Nanobody variants against a bacterial ArsR family regulator

The target is a bacterial ArsR family transcriptional regulator: MSFSEHAARDQRLVILQALEEDAGYSHNEHVLRSVLRAFGHAVSRDALRSQLAWLAEQGLIELEESSGVQVASLTPRGEDVATGAARVPGVARPRPGG

The starting nanobody, numbered sequentially along its chain, is: QVQLQESGGGLVQAGGSLRLSCAASERISSLLSIGWYRQAPGKEREFVATIMRSGPIVYADSVKGRFTISRDNAKNTVYLQMNSLKPEDTAVYYCAAAIRRDGIRYQYWGQGTQVTVSS

This is the structural model for those sequences.
């Protein structure tokens, strides 16, 4: 697994966990970009949108657009992946104990 | 059931400061998250700031640099320090928390506290 594949898998997990931890299960792309930065992932807007598109294709999130801003919402399968109840090869495994 | 009780709202002039408090009936460290949302008249509720169980503090872009979220674990209380307030910060501010217990996720919301910023 290449370095870029490791980074992508980690970023996807961070996005799912942020959505799962949010009381509303949802964040717009600007909040998610700030979350990734807080975890040491400085990503461009286009790179974030690519990760969101990938997660949506896997059925882990739903994407909506409001006034040019993408909003991601967690699906039940996305919640299972975020908590470790399910695994998807392109998403890093959550660490034990949270 | 987690109970959340907000306080500290009020009327303040633009450029002023307020500190909101949210007392939780559970240990802050046992929550998945605890943070603040706000809703202005005629608008949808929006995210303001949260403390995630995993450690990072996250802010909405509109408040970054002006608002600071913090916690006092001994008092089971989360604070939102709001500086350089603007009229567009006028809203009802809600404390919200999520917890997972025995594999089941629960969410809780406070009653809200009004913040009004006059120009």

All structures and effects on binding here are computed, not measured, and reflect how a structure prediction model judges the interface.

What happens to binding if we go with serine in place of the binder's Arg100? It is predicted to get much weaker. Arg100, in CDR3, forms a salt bridge with the target's Glu20. Serine is short and uncharged, so it probably cannot replace that link, and the model finds no convincing placement for this variant. The starting design remains the parent sequence, the best so far and the basis for each edit.

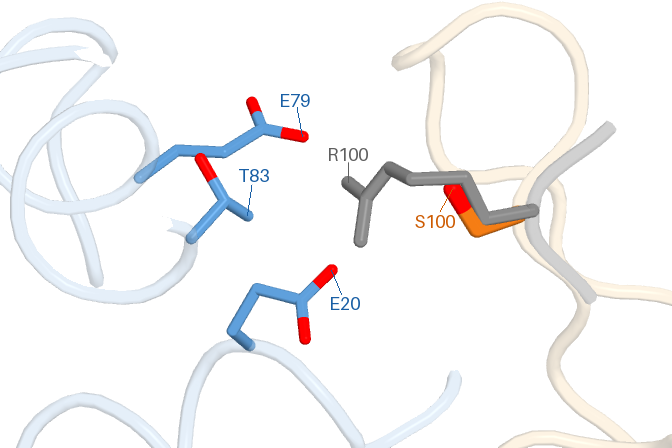
Serine in place of Arg100, overlaid on the parent's pose near target Glu20, Glu79 and Thr83, with the old side chain gray, the new one orange and the target's residues blue. Here and below, any dashes link polar atoms that lie close in one sampled model; the text follows the consensus of the predictions, so the two can differ.

What happens in the variant with arginine in place of Leu32, phenylalanine in place of Ser54 and lysine in place of Arg105? Predicted binding stays about level. Arg32 in CDR1 gains a salt bridge to target Glu20, while Phe54 in CDR2 only grazes the target. In CDR3, Lys105 keeps arginine's hydrogen bonds to the backbone of target Glu20 and Asp22 and still rests against Tyr25. The added contacts bring no net benefit, and the edits are dropped.

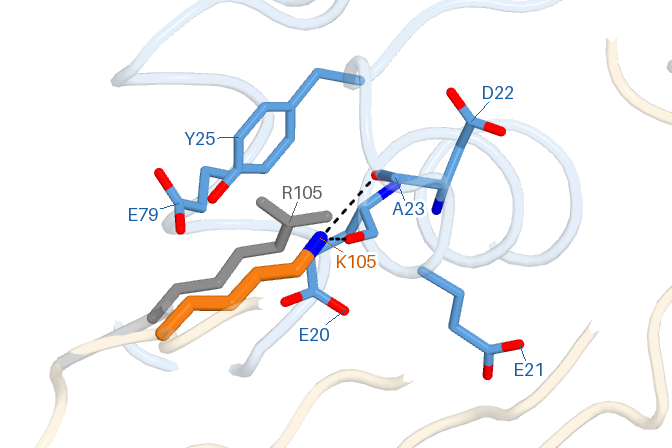
Lysine in place of Arg105, beside target Glu20, Asp22 and Tyr25.

Do tyrosine in place of Met52 and isoleucine in place of Pro56 make a stronger binder, a weaker one or no change? A stronger one, by prediction. Both positions lie in CDR2. Tyr52 retains methionine's packing against target Ala18 and Glu21, gives up Phe39, and adds hydrogen bonds to His27 and the Ala18 backbone. Ile56 covers target Ala38 and Phe39, as proline does. The new polar contacts or a better hydrophobic fit could be responsible, and both edits enter the parent sequence.

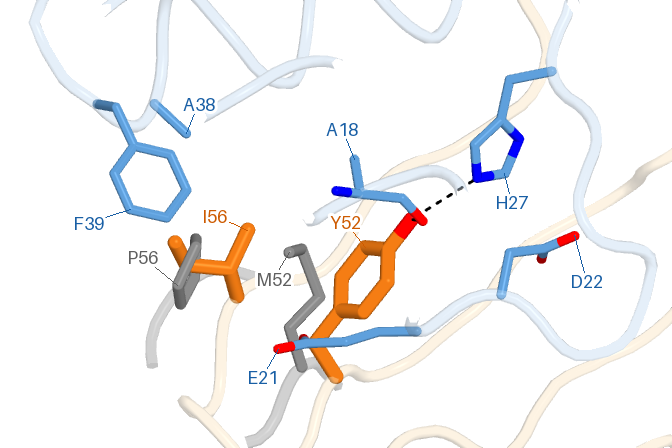
Tyrosine in place of Met52 and isoleucine in place of Pro56, with target Ala18, Glu21, His27, Ala38 and Phe39.

Were the binder to carry aspartate in place of Val58, histidine in place of Tyr59 and leucine in place of Arg100, how would it fare? Far worse than the parent sequence, the model predicts, with no reliable docking. In the parent, CDR2's Val58 lies against target Val31 and Val35, a nonpolar patch unlikely to welcome a charge, while the binder's Tyr59 makes only slight contact. Leucine also cannot form the salt bridge to target Glu20. The blame cannot be divided among the edits.

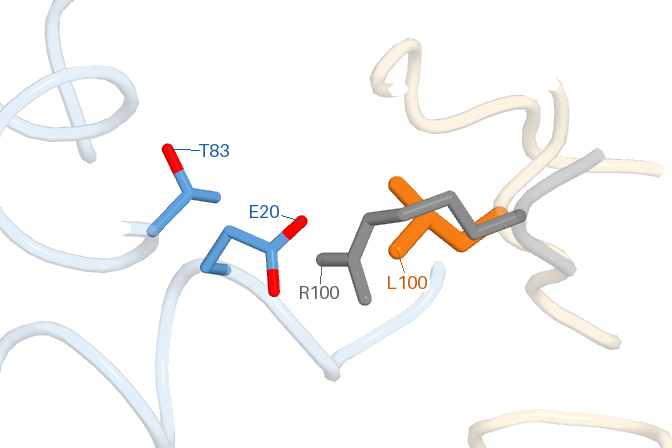
Leucine in place of Arg100, overlaid on the parent's pose near target Glu20 and Thr83.

What happens if we go with tyrosine in place of Ile56 and lysine in place of Arg105? Computed binding gets much weaker, and the binder's position becomes uncertain. Tyrosine may fit poorly where Ile56 meets target Ala38 and Phe39. Lysine is tolerated in an earlier combination, but Arg105 now also hydrogen bonds to target Tyr25, so either edit could be costly.

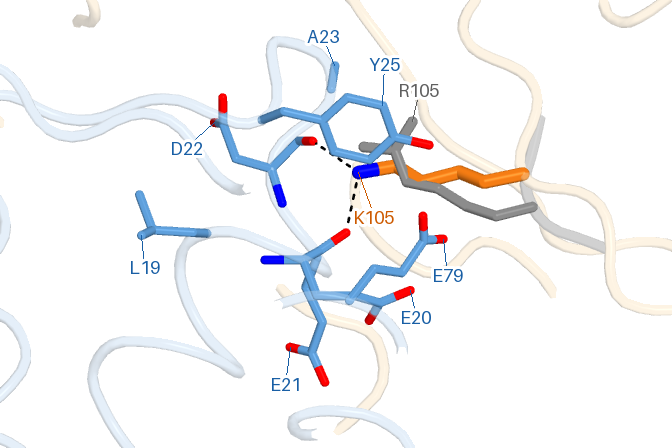
Lysine in place of Arg105, among target Glu20, Glu21, Asp22 and Tyr25.

What happens to binding in the variant with asparagine in place of Arg100? It is expected to go down. The salt bridge to target Glu20 disappears, and Asn100 finds no lasting partner. Together with the serine result, this suggests that polarity alone is insufficient and the side chain has to reach the glutamate.

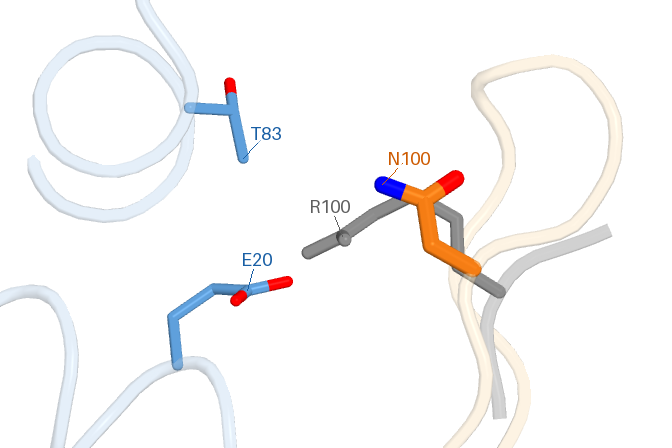
Asparagine in place of Arg100, near target Glu20 and Thr83.

Stronger, weaker or unchanged: where does a variant with phenylalanine in place of Tyr52 and asparagine in place of Arg105 belong? Much weaker, in the prediction, and no dependable complex emerges. Phenylalanine lacks the hydroxyl that lets Tyr52 hydrogen bond to target Ala18 and His27. Asparagine is probably too short to span target Glu20, Asp22 and Tyr25 as Arg105 does.

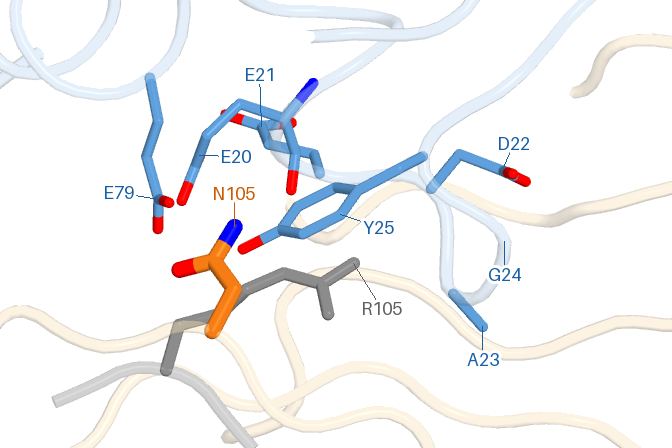
Asparagine in place of Arg105, overlaid on the parent's pose near target Glu20, Asp22 and Tyr25.

Were the binder to carry threonine in place of Ser33, how would it compare with the parent sequence? It is predicted to do far worse. Ser33 in CDR1 hydrogen bonds to the backbone of target Glu21. Threonine keeps a hydroxyl, yet the model cannot settle on a bound arrangement. Its extra methyl group may crowd this close approach or turn the hydroxyl away.

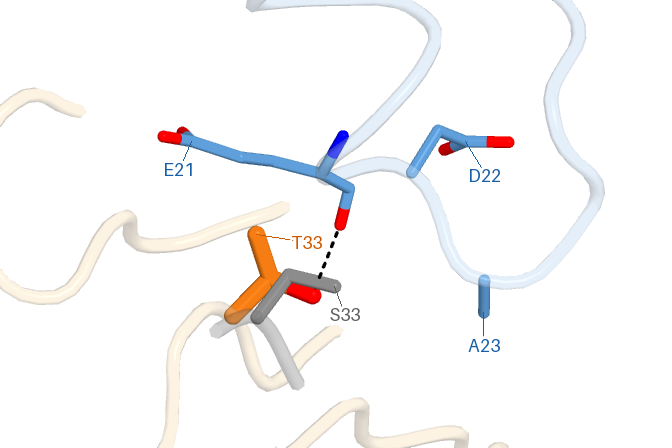
Threonine in place of Ser33, beside target Glu21, Asp22 and Ala23.

What happens with arginine in place of Leu32, phenylalanine in place of Tyr52 and arginine in place of Ser54? Modelled binding gets weaker. Arg32 adds a salt bridge to target Glu20, and Arg54 merely brushes target Phe39. Phe52 sits against target Glu21 and Val35 but lacks tyrosine's hydrogen bonds, and the binder's Arg105 loses its bond to target Tyr25. These losses may outweigh the gains, which include a salt bridge from Arg100 to target Glu79.

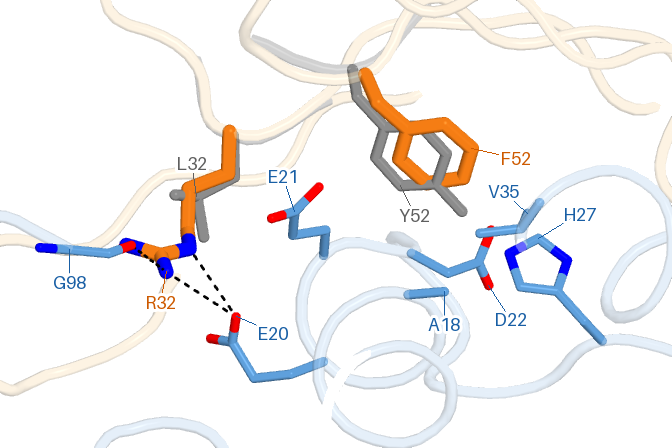
Phenylalanine in place of Tyr52 and arginine in place of Leu32, with target Ala18, Glu20, Glu21, His27 and Val35.

What happens in the variant with arginine in place of Ala98 and glutamine in place of Arg105? Predicted binding falls sharply, leaving no trustworthy pose. Ala98 in CDR3 lightly touches target Glu21 and Ala23, where arginine may be too long to fit. Glutamine lacks the charge and reach that Arg105 brings to target Glu20, Asp22 and Tyr25. Either change could explain the drop.

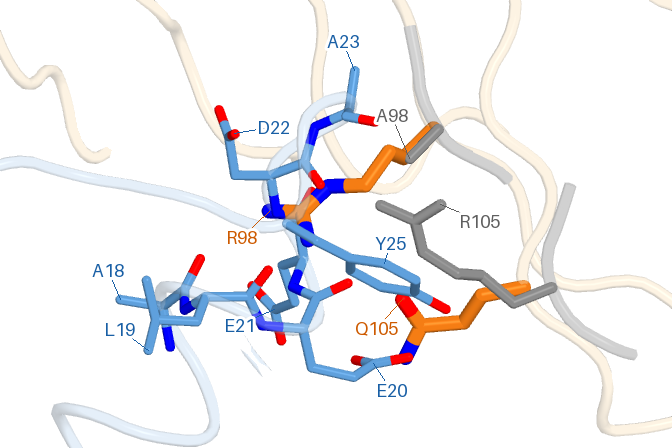
Glutamine in place of Arg105 and arginine in place of Ala98, overlaid on the parent's pose near target Glu20, Glu21, Asp22, Ala23 and Tyr25.

Does tyrosine in place of Ala97 give a stronger binder, a weaker one or no change? A stronger one, as computed. This CDR3 position only skims target Ala23 before and after the edit, so its own contacts do not explain the gain. The binder's framework Tyr37 newly packs against target Asp22, which suggests an indirect effect. Tyr97 joins the parent sequence.

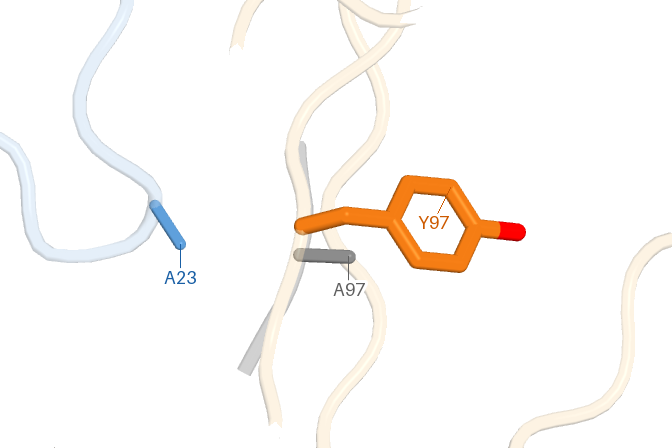
Tyrosine in place of Ala97, near target Ala23.

How would the binder fare with lysine in place of Tyr52, lysine in place of Arg100 and leucine in place of Arg105? Far worse than the parent sequence, by prediction, with no clear docking. The edits remove the ring lying against target Ala18 and Glu21 and shorten a salt bridge partner of Glu20. Leucine also cannot reproduce Arg105's polar contacts, which now include its own salt bridge to target Glu20.

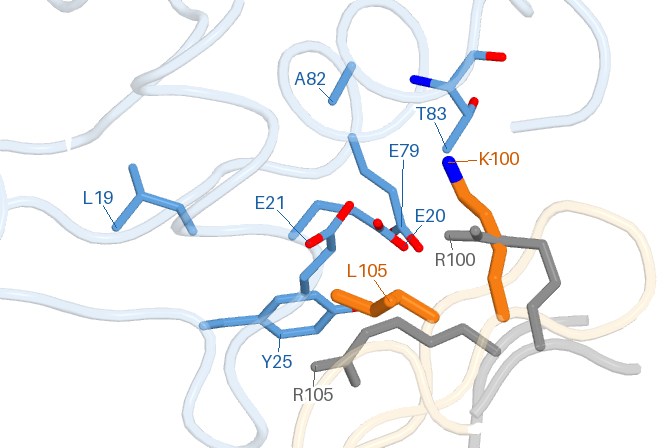
Leucine in place of Arg105 and lysine in place of Arg100, overlaid on the parent's pose near target Glu20, Tyr25 and Glu79.

What happens if we go with arginine in place of Leu32, isoleucine in place of Ala98 and histidine in place of Arg100? Predicted binding improves greatly. Arg32 keeps leucine's packing against target Glu21 and adds a salt bridge to it, while Ile98 turns a glancing contact with that glutamate into real packing. His100 holds target Glu20 through a hydrogen bond instead of a salt bridge. Meanwhile the binder's Tyr52 trades target Ala18 and His27 for Phe39.

A snugger fit around target Glu21 is a plausible cause, but no edit is isolated, and Arg32 also appears in earlier variants that fail to improve. All three edits pass into the parent sequence.

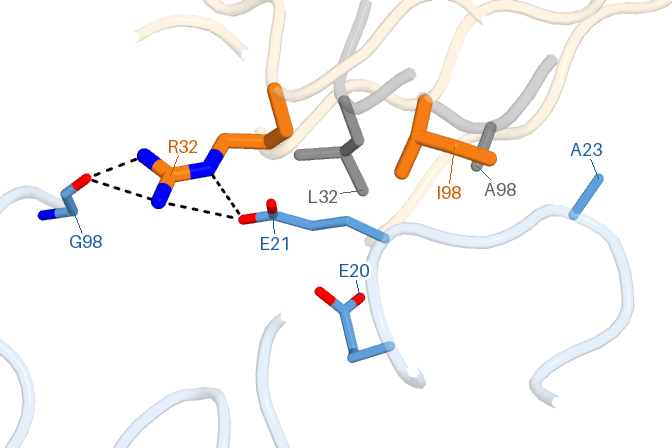
Arginine in place of Leu32 and isoleucine in place of Ala98, with target Glu20, Glu21 and Ala23.

What happens to binding in the variant with alanine in place of Ile99? It is predicted to drop steeply. Neither side chain makes a stable target contact, yet the binder's Ser33 loses its hydrogen bond to target Glu21, and its Tyr37 stops packing against target Asp22. Tyr52 also exchanges packing against target Glu21 for a hydrogen bond. Ile99 may brace CDR3 and so position the residues around it.

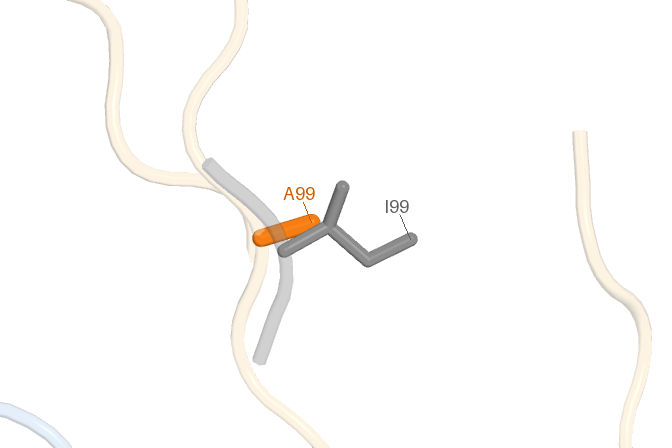
Alanine in place of Ile99, with no target residue close enough to be drawn.

Is the binder stronger, weaker or unchanged with tryptophan in place of Ile56? Much weaker, according to the model. Tryptophan meets the same target Ala38 and Phe39, and the binder's Arg32 even gains a salt bridge to target Glu20. The contacts do not account for the loss, although a poor fit for large rings would agree with the earlier Tyr56 variant.

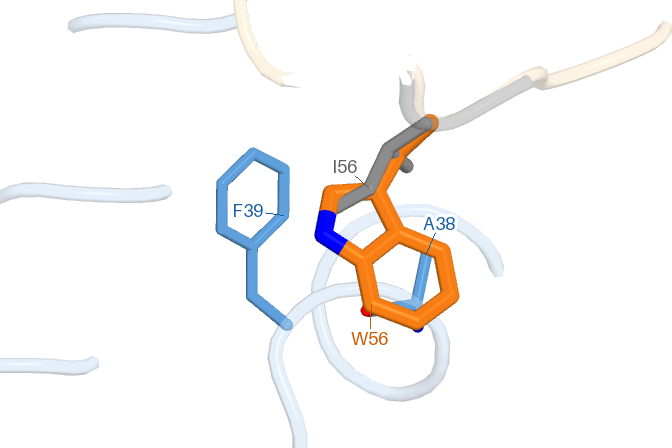
Tryptophan in place of Ile56, beside target Ala38 and Phe39.

Were the binder to carry phenylalanine in place of Ser33 and threonine in place of Ser54, how would it fare? It is expected to do worse than the parent sequence. Phe33 leans on target Glu21 without serine's backbone hydrogen bond, and the binder's Arg32 and Ile98 lose their packing there, perhaps displaced by the ring. Thr54 gives up only a faint contact with target Phe39, so position 33 is the likelier cause.

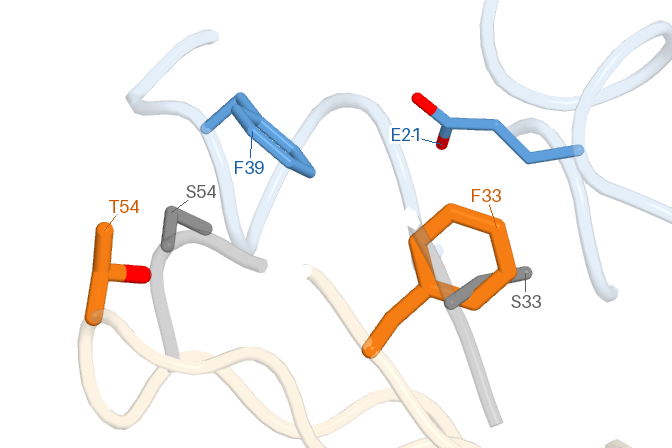
Phenylalanine in place of Ser33 and threonine in place of Ser54, with target Glu21 and Phe39.

What happens if we go with tyrosine in place of Arg105? Computed binding gets far weaker, with no credible bound pose. This lone edit shows the arginine's importance most directly. Its charged, branched tip can pair with target Glu20 while donating hydrogen bonds to the Glu20 and Asp22 backbone and to Tyr25, a network that a neutral ring probably cannot sustain.

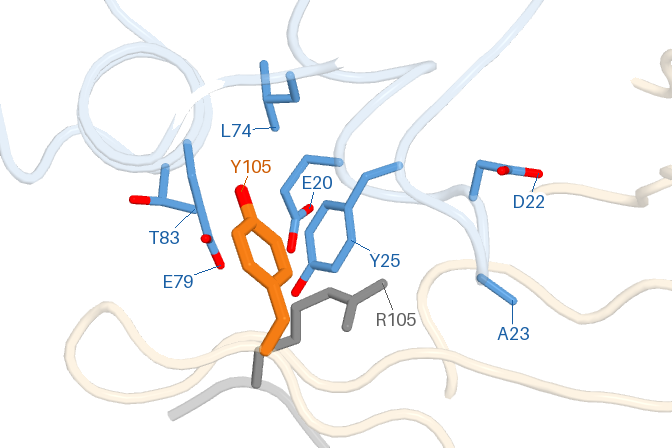
Tyrosine in place of Arg105, overlaid on the parent's pose near target Glu20, Asp22 and Tyr25.

What happens in the variant with leucine in place of Ile98 and methionine in place of Arg105? Predicted binding goes down a long way, and the model cannot place the binder with confidence. Leucine may alter the fit against target Glu21. Methionine is long but lacks arginine's charge and hydrogen bond donors, making it the stronger suspect.

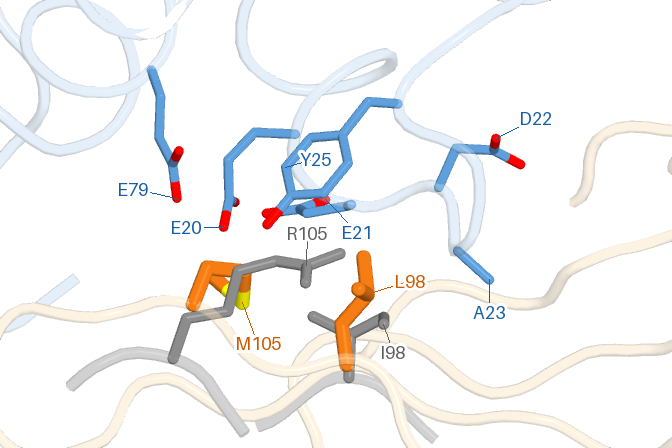
Methionine in place of Arg105 and leucine in place of Ile98, overlaid on the parent's pose near target Glu20, Glu21, Asp22 and Tyr25.

The best design overall carries Arg32, Tyr52, Ile56, Tyr97, Ile98 and His100. Its interface is modelled with confidence, and it is predicted to bind far better than the start.

Its sequence is: QVQLQESGGGLVQAGGSLRLSCAASERISSLRSIGWYRQAPGKEREFVATIYRSGIIVYADSVKGRFTISRDNAKNTVYLQMNSLKPEDTAVYYCAYIIHRDGIRYQYWGQGTQVTVSS

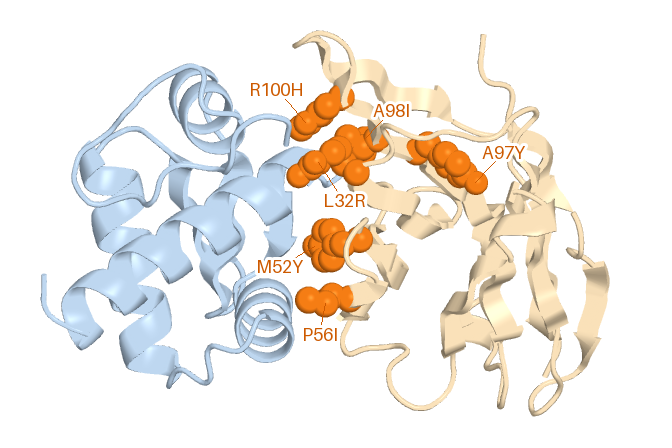
The whole final complex, with the target pale blue, the binder pale orange and the side chains that differ from the start as orange spheres.

What does this target want from a binder? The predictions favor positive charges and hydrogen bond donors around its acidic stretch of Glu20, Glu21 and Asp22. On the binder, that means arginine at 105, a small serine at 33, and a residue at 100 that reaches the target's Glu20. Histidine serves there in company with Arg32 and Ile98, which both lie against target Glu21.

They also favor tyrosine at binder position 52 and moderately sized hydrophobic residues, Ile56 and Val58, against the target's helical Val35, Ala38 and Phe39. The framework extends the modelled interface, with Tyr37 and Trp109 at the target's Asp22 and Ala23 loop and Phe47 on target His27 and Val31, though these positions go untested. The binder's Tyr97 and Ile99 are favored despite little or no direct contact.

The predictions argue against uncharged replacements at 105, short polar residues at 100, added bulk at 33, large rings at 56 and trimming Ile99 to alanine. An extra salt bridge does not by itself ensure better predicted binding, especially when existing hydrogen bonds are lost along the way.